# Shaping a nanobody against a response regulator receiver

The target is a response regulator receiver from Desulfobulbaceae, and the sequence shown may be one domain of a larger protein. The site combines loops with a largely hydrophobic stretch of helix. All structures and binding outcomes here come from computation, with nothing measured.

Target sequence: MTIVFVAKNFSRFSILVTRLRREQDVELVPVATGAAGLEQLKNKRLDLVIVDEQLDDMSGVDFVKQLVKVNPLANTAIVGSLPDAEFHEVTEGLGVLMQLPPQPGERDAEALLAVLSKIFGLLQVPPKQEAA

Starting nanobody (VHH): QVQLVESGGGMVQPGGSLRLSCAASGFTVRTAWMSWVRRAPGKGPEWVSSIKGIAGGTLYADSVKGRFTISRDNAKNTLYLQMNSLKPEDTALYYCAKLYVPGGELKIDWGQGTQVTVSS

Co-folded model of the target and the binder:
């Protein structure tokens, strides 16, 4: 599983990174700017992209808006502190999995891994319904 | 309230084509993460194809790549699956699904499904 981390500084993410690295076959790829991330992620197989709220060259939301144009299948999470309703509004249609808090913990890593596991595995079995 | 209604299934000979439709209400297909999932007799669910968000990125299972095309008509709020070069192993109940992640958990809203049967 390849996880790309786009942030100027990674010190806030030590707990998140430590928890993600406990998983088997996880590769964490740090990237410092939005422009570098967009170039590196073009035509690459990606399992998850985590982007900080603000980069030196663009916001995390603006990064995802551009990323979907060059890698529309990438799964993304954005770091931030927006209320849930506002986060949904500004990311609507971008396919962002979730907002991570500014200092994400082990529970946030576990939530991301659980969602990814379901996305990469088979979907849940729909309820069986008899035809009338 | 989310509703998904599939149609367009039926019986077809190998090599034939069908177009499935999924009429959606209670949400906007254009901004949603939409998928087709199928369940063959005696088997578990198999993801077939997805179309994701406003950018409309598409993804296909290897077993259908090159033969199936997912699309949508945003004006009609409808998802489609064009199925070409059909094989007996494509026989299944085909479901339209909306995927979303409220509160960090993946949730799926399902339709009732439409039957596709490919046989001589």
């Amino acid at each position: 599983m390849t996880i790309v981390f786009v942030a100027k500084n990674f010190s806030r993410f030590s707990i998140l990174v430590t928890r993600l690295r406990r998983e088997q076959d996880v590769e964490l790829v740090p990237v410092a700017t939005g422009a570098a991330g967009l170039e590196q992620l073009k035509n690459k197989r990606l399992d998850l992209v985590i982007v900080d709220e603000q980069l030196d060259d663009m916001s995390g939301v603006d990064f995802v808006k551009q990323l979907v144009k060059v890698n529309p299948l990438a799964n993304t999470a954005i770091v931030g502190s927006l209320p849930d309703a506002e986060f949904h509004e500004v990311t609507e249609g971008l396919g962002v999995l979730m907002q991570l808090p500014p200092q994400p913990g082990e529970r946030d890593a576990e939530a991301l891994l659980a969602v990814l596991s379901k996305i990469f595995g088979l979907l849940q079995v729909p309820p069986k319904q008899e035809a009338a | 309230q989310v509703q998904l209604v599939e149609s367009g299934g039926g019986m077809v000979q190998p090599g034939g084509s069908l177009r499935l439709s999924c009429a959606a209400s209670g949400f906007t297909v254009r901004t949603a993460w939409m998928s087709w999932v199928r369940r063959a007799p005696g088997k578990g669910p198999e993801w077939v194809s997805s179309i994701k968000g406003i950018a409309g990125g598409t993804l296909y299972a290897d077993s259908v790549k090159g033969r199936f095309t997912i699309s949508r008509d945003n004006a009609k709020n409808t998802l489609y699956l064009q199925m070409n070069s059909l094989k007996p192993e494509d026989t299944a109940l085909y479901y339209c699904a909306k995927l979303y992640v409220p509160g960090g958990e993946l949730k799926i809203d399902w339709g009732q499904g439409t039957q596709v049967t490919v046989s001589s």

Residues are numbered sequentially along each chain, without an antibody numbering scheme.

At the start, the binder's CDR2 faces the target's loops, where its Lys52 hydrogen-bonds to target Asn75 and the backbone of Ala74. Binder Trp33 and Trp47 rest against the target's helical residues Ile119 and Leu123, respectively, with CDR3 alongside. Each candidate makes one change to the best design so far and is compared with it.

## CDR3 and CDR2 at the target's leucines

Binder Val101, in CDR3, sits against target Leu97 and Val115. Suppose V101Y is introduced: what happens to binding?

It is predicted to weaken greatly. The candidate cannot be placed reliably on the target, so there are no new contacts to trust. Tyrosine may be too large for a hydrophobic spot that accommodates valine. The starting design stays.

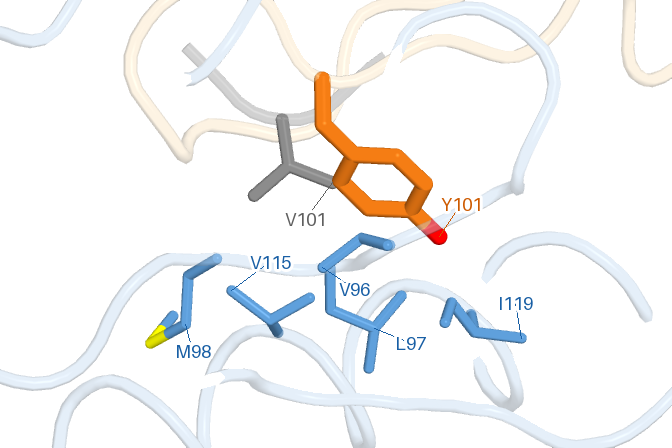
V101Y is shown with the old side chain in gray, the new one in orange, and target residues including Leu97 and Val115 in blue. The close-ups each come from a single predicted structure, whose polar contacts are dashed; the text counts only contacts that most of the models share.

Binder Leu59, in CDR2, leans on target Leu73. Would you call L59Q a gain, a loss or neutral?

It is a predicted gain. Gln59 still touches Leu73, so the contacts do not explain the difference. Perhaps glutamine's methylene groups preserve the contact while its amide suits the surrounding water. L59Q is carried forward.

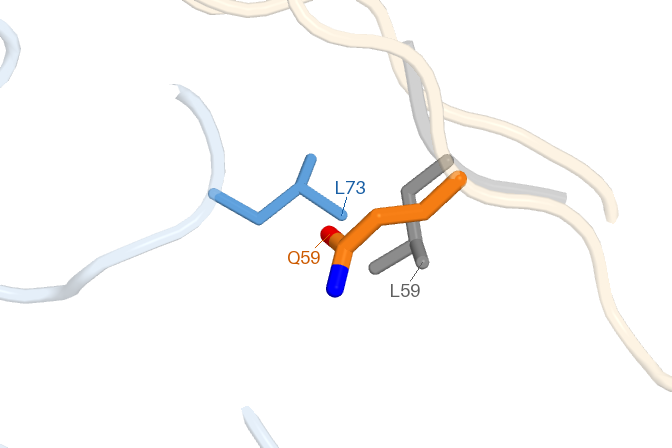
L59Q is shown beside target Leu73.

With Gln59 in place, return to binder Val101 and its partners, target Leu97 and Val115. Is V101Y better, worse or the same as the best design so far?

It is computed to be far worse, again without a dependable bound arrangement. The change in CDR2 apparently does nothing to make room for a ring in CDR3.

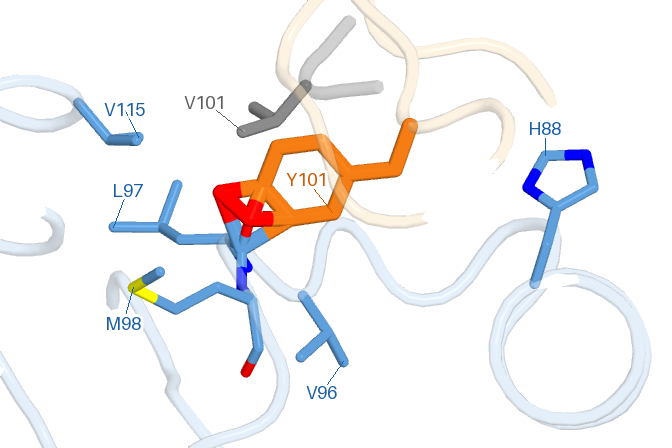
V101Y is shown with target His88, Val96, Leu97, Met98 and Val115.

## CDR2 at the Gly93 loop of the target

Binder Ile54 lies against target Gly93, and their backbones share a hydrogen bond. If we make I54R, how does binding respond?

It probably weakens sharply, and no convincing complex emerges. A branched, nonpolar side chain may settle against glycine's exposed backbone in a way that long, charged arginine cannot.

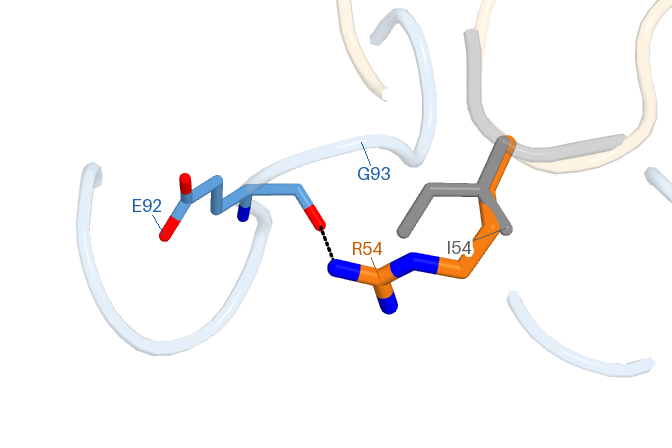
I54R is shown near target Glu92 and Gly93.

Next door, binder Gly53 only grazes target Gly93. Does G53S count as a gain, a loss or neutral?

The prediction is a large loss, even though Ser53 forms a backbone hydrogen bond with target Gly93 and touches Leu94. Glycine allows backbone shapes that other residues find costly, so serine may strain the loop. New contacts alone do not guarantee a better design.

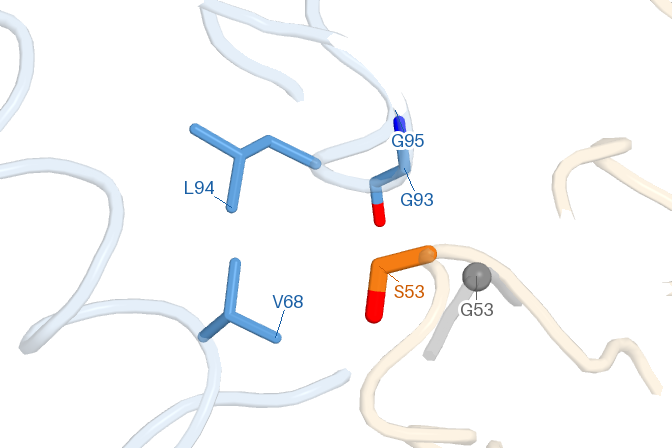
G53S is shown with target Val68, Gly93, Leu94 and Gly95.

## CDR3 along the helix

Binder Leu106 rests on target Lys118 and Ile119. Is L106W better, worse or the same for binding?

Far worse, by the prediction, and the binder's position becomes uncertain. Leucine suits both isoleucine and the hydrocarbon stem of lysine, whereas tryptophan's broad, rigid rings may not fit the same space.

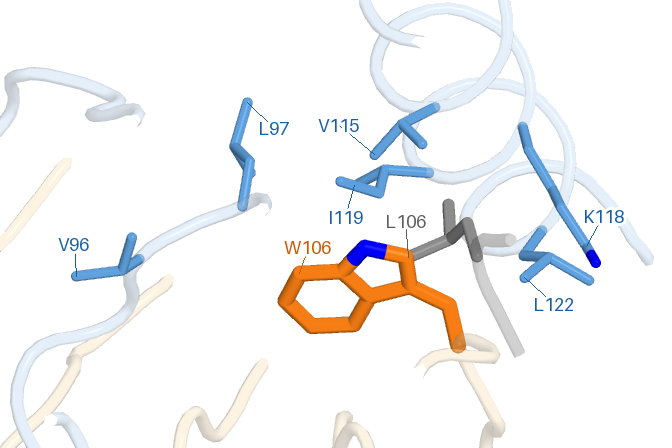
L106W is shown with target residues including Val115, Lys118, Ile119 and Leu122.

Binder Ile108 has no consistent contact with the target. What would I108Y do to binding?

It would likely weaken it severely. No trustworthy complex results, and there is no lost contact at this position to explain why. One possibility is that Ile108 supports the shape of CDR3.

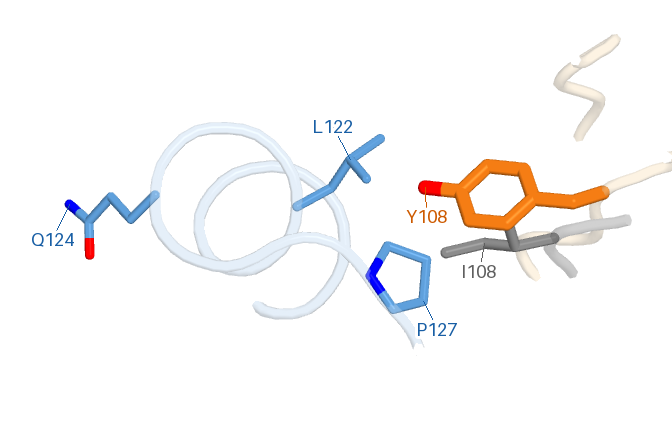
I108Y is shown with target Leu122, Gln124 and Pro127.

Back at binder Val101, against target Leu97 and Val115, V101L adds a single carbon. Gain, loss or neutral?

A large loss is predicted, with no settled placement on the target. Since both leucine and tyrosine fare badly, the position seems to need valine's compact shape, branched close to the backbone, as well as its hydrophobicity.

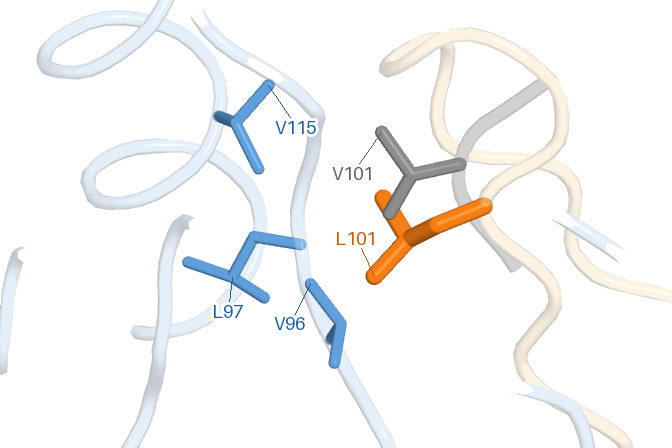
V101L is shown beside target Val96, Leu97 and Val115.

I108Q puts a flexible, polar side chain in place of binder Ile108, which lacks a steady target partner. Is this candidate better, worse or the same?

It is expected to bind far worse, and its docking is unresolved. With both an aromatic ring and an amide disfavored, a structural role for isoleucine within the binder looks more plausible, though it remains an inference.

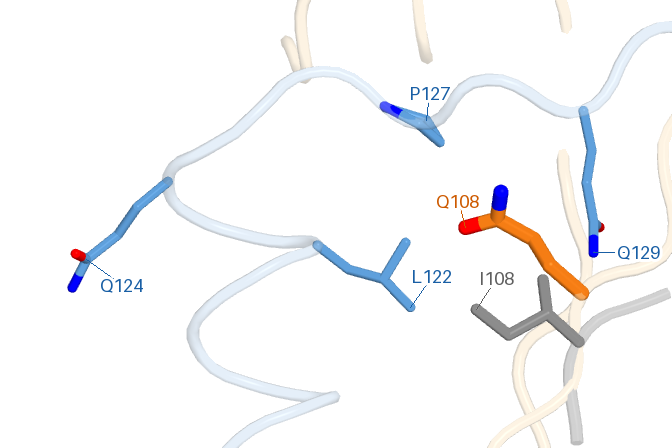
I108Q is shown with target Leu122, Gln124, Pro127 and Gln129.

## Across the CDR2 face

Binder Thr58 just brushes target Leu73. Suppose we introduce T58N: what becomes of binding?

It probably falls steeply, leaving no reliable picture of the complex. So faint a contact hardly accounts for that. Threonine's branched side chain favors extended backbones and may help hold this end of CDR2 in shape.

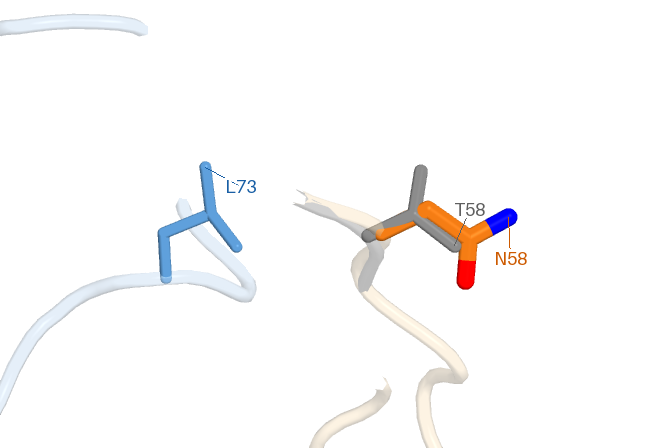
T58N is shown near target Leu73, with the candidate laid onto the earlier design's pose.

Binder Ala55 touches target Val68 with only a small side chain to offer. How would you label A55W: gain, loss or neutral?

It is a computed loss. Trp55 keeps the Val68 contact and also reaches target Lys69, but accommodating its rigid bulk may cost more than the extra contact returns.

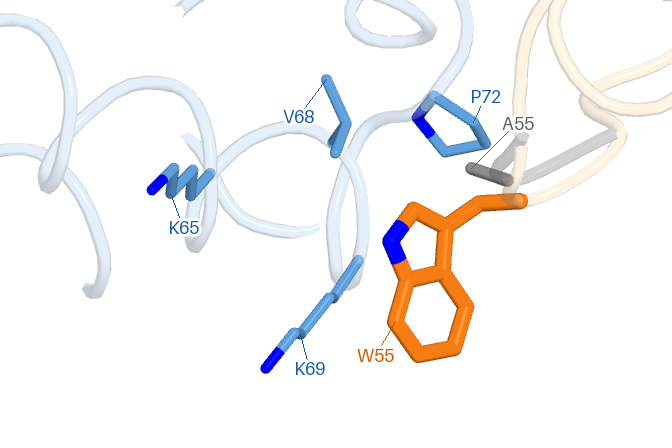
A55W is shown with target Lys65, Val68, Lys69 and Pro72.

Binder Ile54 meets target Gly93 through close contact and a backbone hydrogen bond. Does I54Y leave binding better, worse or the same?

Far worse is the prediction, and the bound geometry is in doubt. Tyrosine is uncharged, so charge alone cannot explain both this result and arginine's. Both may be too long or too polar. The best design so far still carries only L59Q.

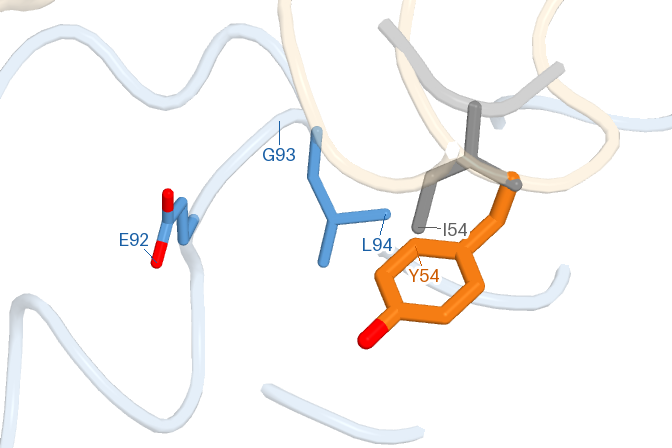
I54Y is shown beside target Glu92, Gly93 and Leu94.

## The middle of CDR3

Binder Gly104 makes glancing contact with target Met98, Ala111 and Val115. What happens to binding if G104K is introduced?

It likely improves greatly. Lys104 forms a salt bridge with target Asp108 and lies against Ala111. Lysine seems to serve twice here, its hydrocarbon stem covering a small nonpolar residue while its positive tip reaches an acid. G104K joins L59Q in the best design so far.

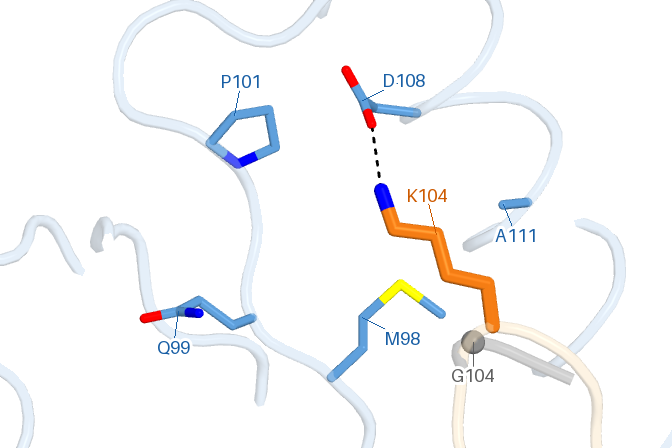
G104K is shown with target Met98, Gln99, Pro101, Asp108 and Ala111.

## The CDR1 and CDR2 contacts

Binder Thr31, in CDR1, sits against target Glu92 and Gly93. Is T31D a gain, a loss or neutral?

It is a modelled loss. Asp31 keeps both contacts but brings its negative charge close to that of Glu92. Repulsion is the likely cause, and threonine stays.

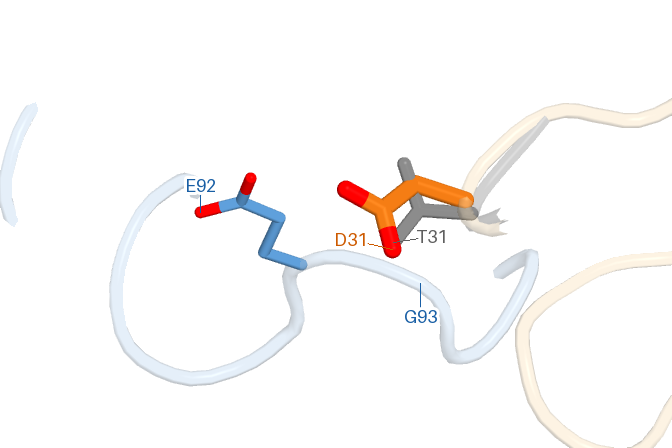
T31D is shown beside target Glu92 and Gly93.

Now that the binder carries Lys104, consider again its Ile54, which touches and hydrogen-bonds to target Gly93. Is I54R better, worse or the same in this setting?

It is again predicted to be far worse. This time the contacts can be read: Arg54 retains the backbone hydrogen bond but loses the snug fit against Gly93. That suggests isoleucine's side chain contributes something the backbone bond cannot supply alone.

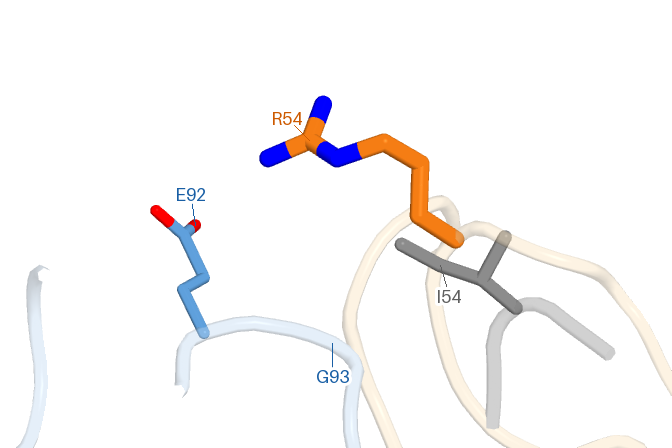
I54R is shown with target Glu92 and Gly93.

Binder Ala55 still rests against target Val68. Suppose we make A55M: how does binding change?

It is expected to improve, and A55M is kept. Met55 touches target Val68 and Lys69, just as tryptophan does, so the partners alone do not separate the two outcomes. Slender, flexible methionine may adapt to the surface better than rigid rings can. The comparison is imperfect, because only the methionine candidate also carries Lys104.

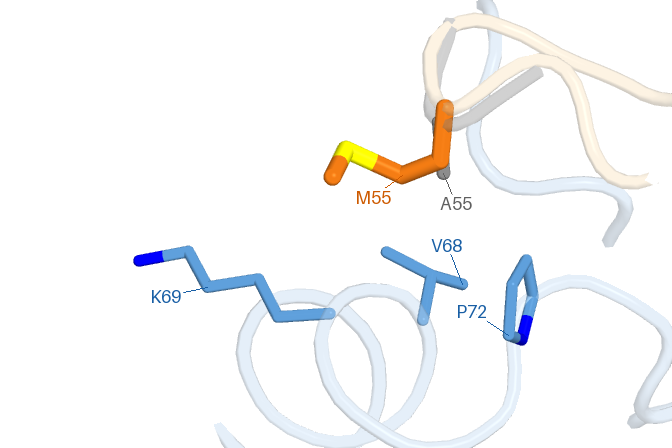
A55M is shown with target Val68, Lys69 and Pro72.

## The whole interface

The best design overall combines A55M, L59Q and G104K. It is predicted to bind far better than the starting nanobody, and its interface is modelled with confidence.

Final sequence: QVQLVESGGGMVQPGGSLRLSCAASGFTVRTAWMSWVRRAPGKGPEWVSSIKGIMGGTQYADSVKGRFTISRDNAKNTLYLQMNSLKPEDTALYYCAKLYVPGKELKIDWGQGTQVTVSS

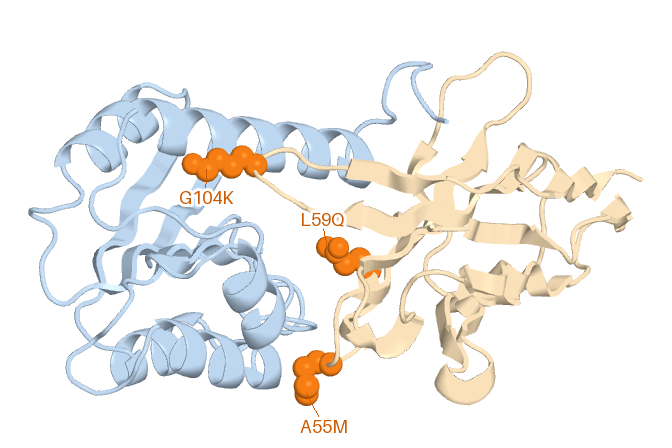
The final complex is shown with the target in pale blue, the binder in pale orange, and the side chains changed by A55M, L59Q and G104K as orange spheres.

So what does this target want from a binder? Along its helix, the predictions favor closely fitted hydrophobic side chains with a complementary charge beside them. Binder Val101 meets target Leu97 and Val115, binder Leu106 meets target Lys118 and Ile119, and binder Lys104, the largest predicted gain, pairs with target Asp108. Binder Trp33 and Trp47 cover target Ile119, Leu122 and Leu123, although no candidate tests their importance.

On the CDR2 side, the predictions favor glycine at binder position 53, isoleucine at 54 against target Gly93, flexible methionine at 55 against target Val68 and Lys69, and glutamine at 59 beside target Leu73. Binder Lys52, also untested, supplies hydrogen bonds to target Leu73, Ala74 and Asn75.

The predictions disfavor larger side chains at binder positions 53, 54, 101 and 106, tryptophan at 55, and a negative charge at 31 next to target Glu92. They also favor keeping binder Thr58 and Ile108, which have little or no contact with the target but may hold the binding loops in shape.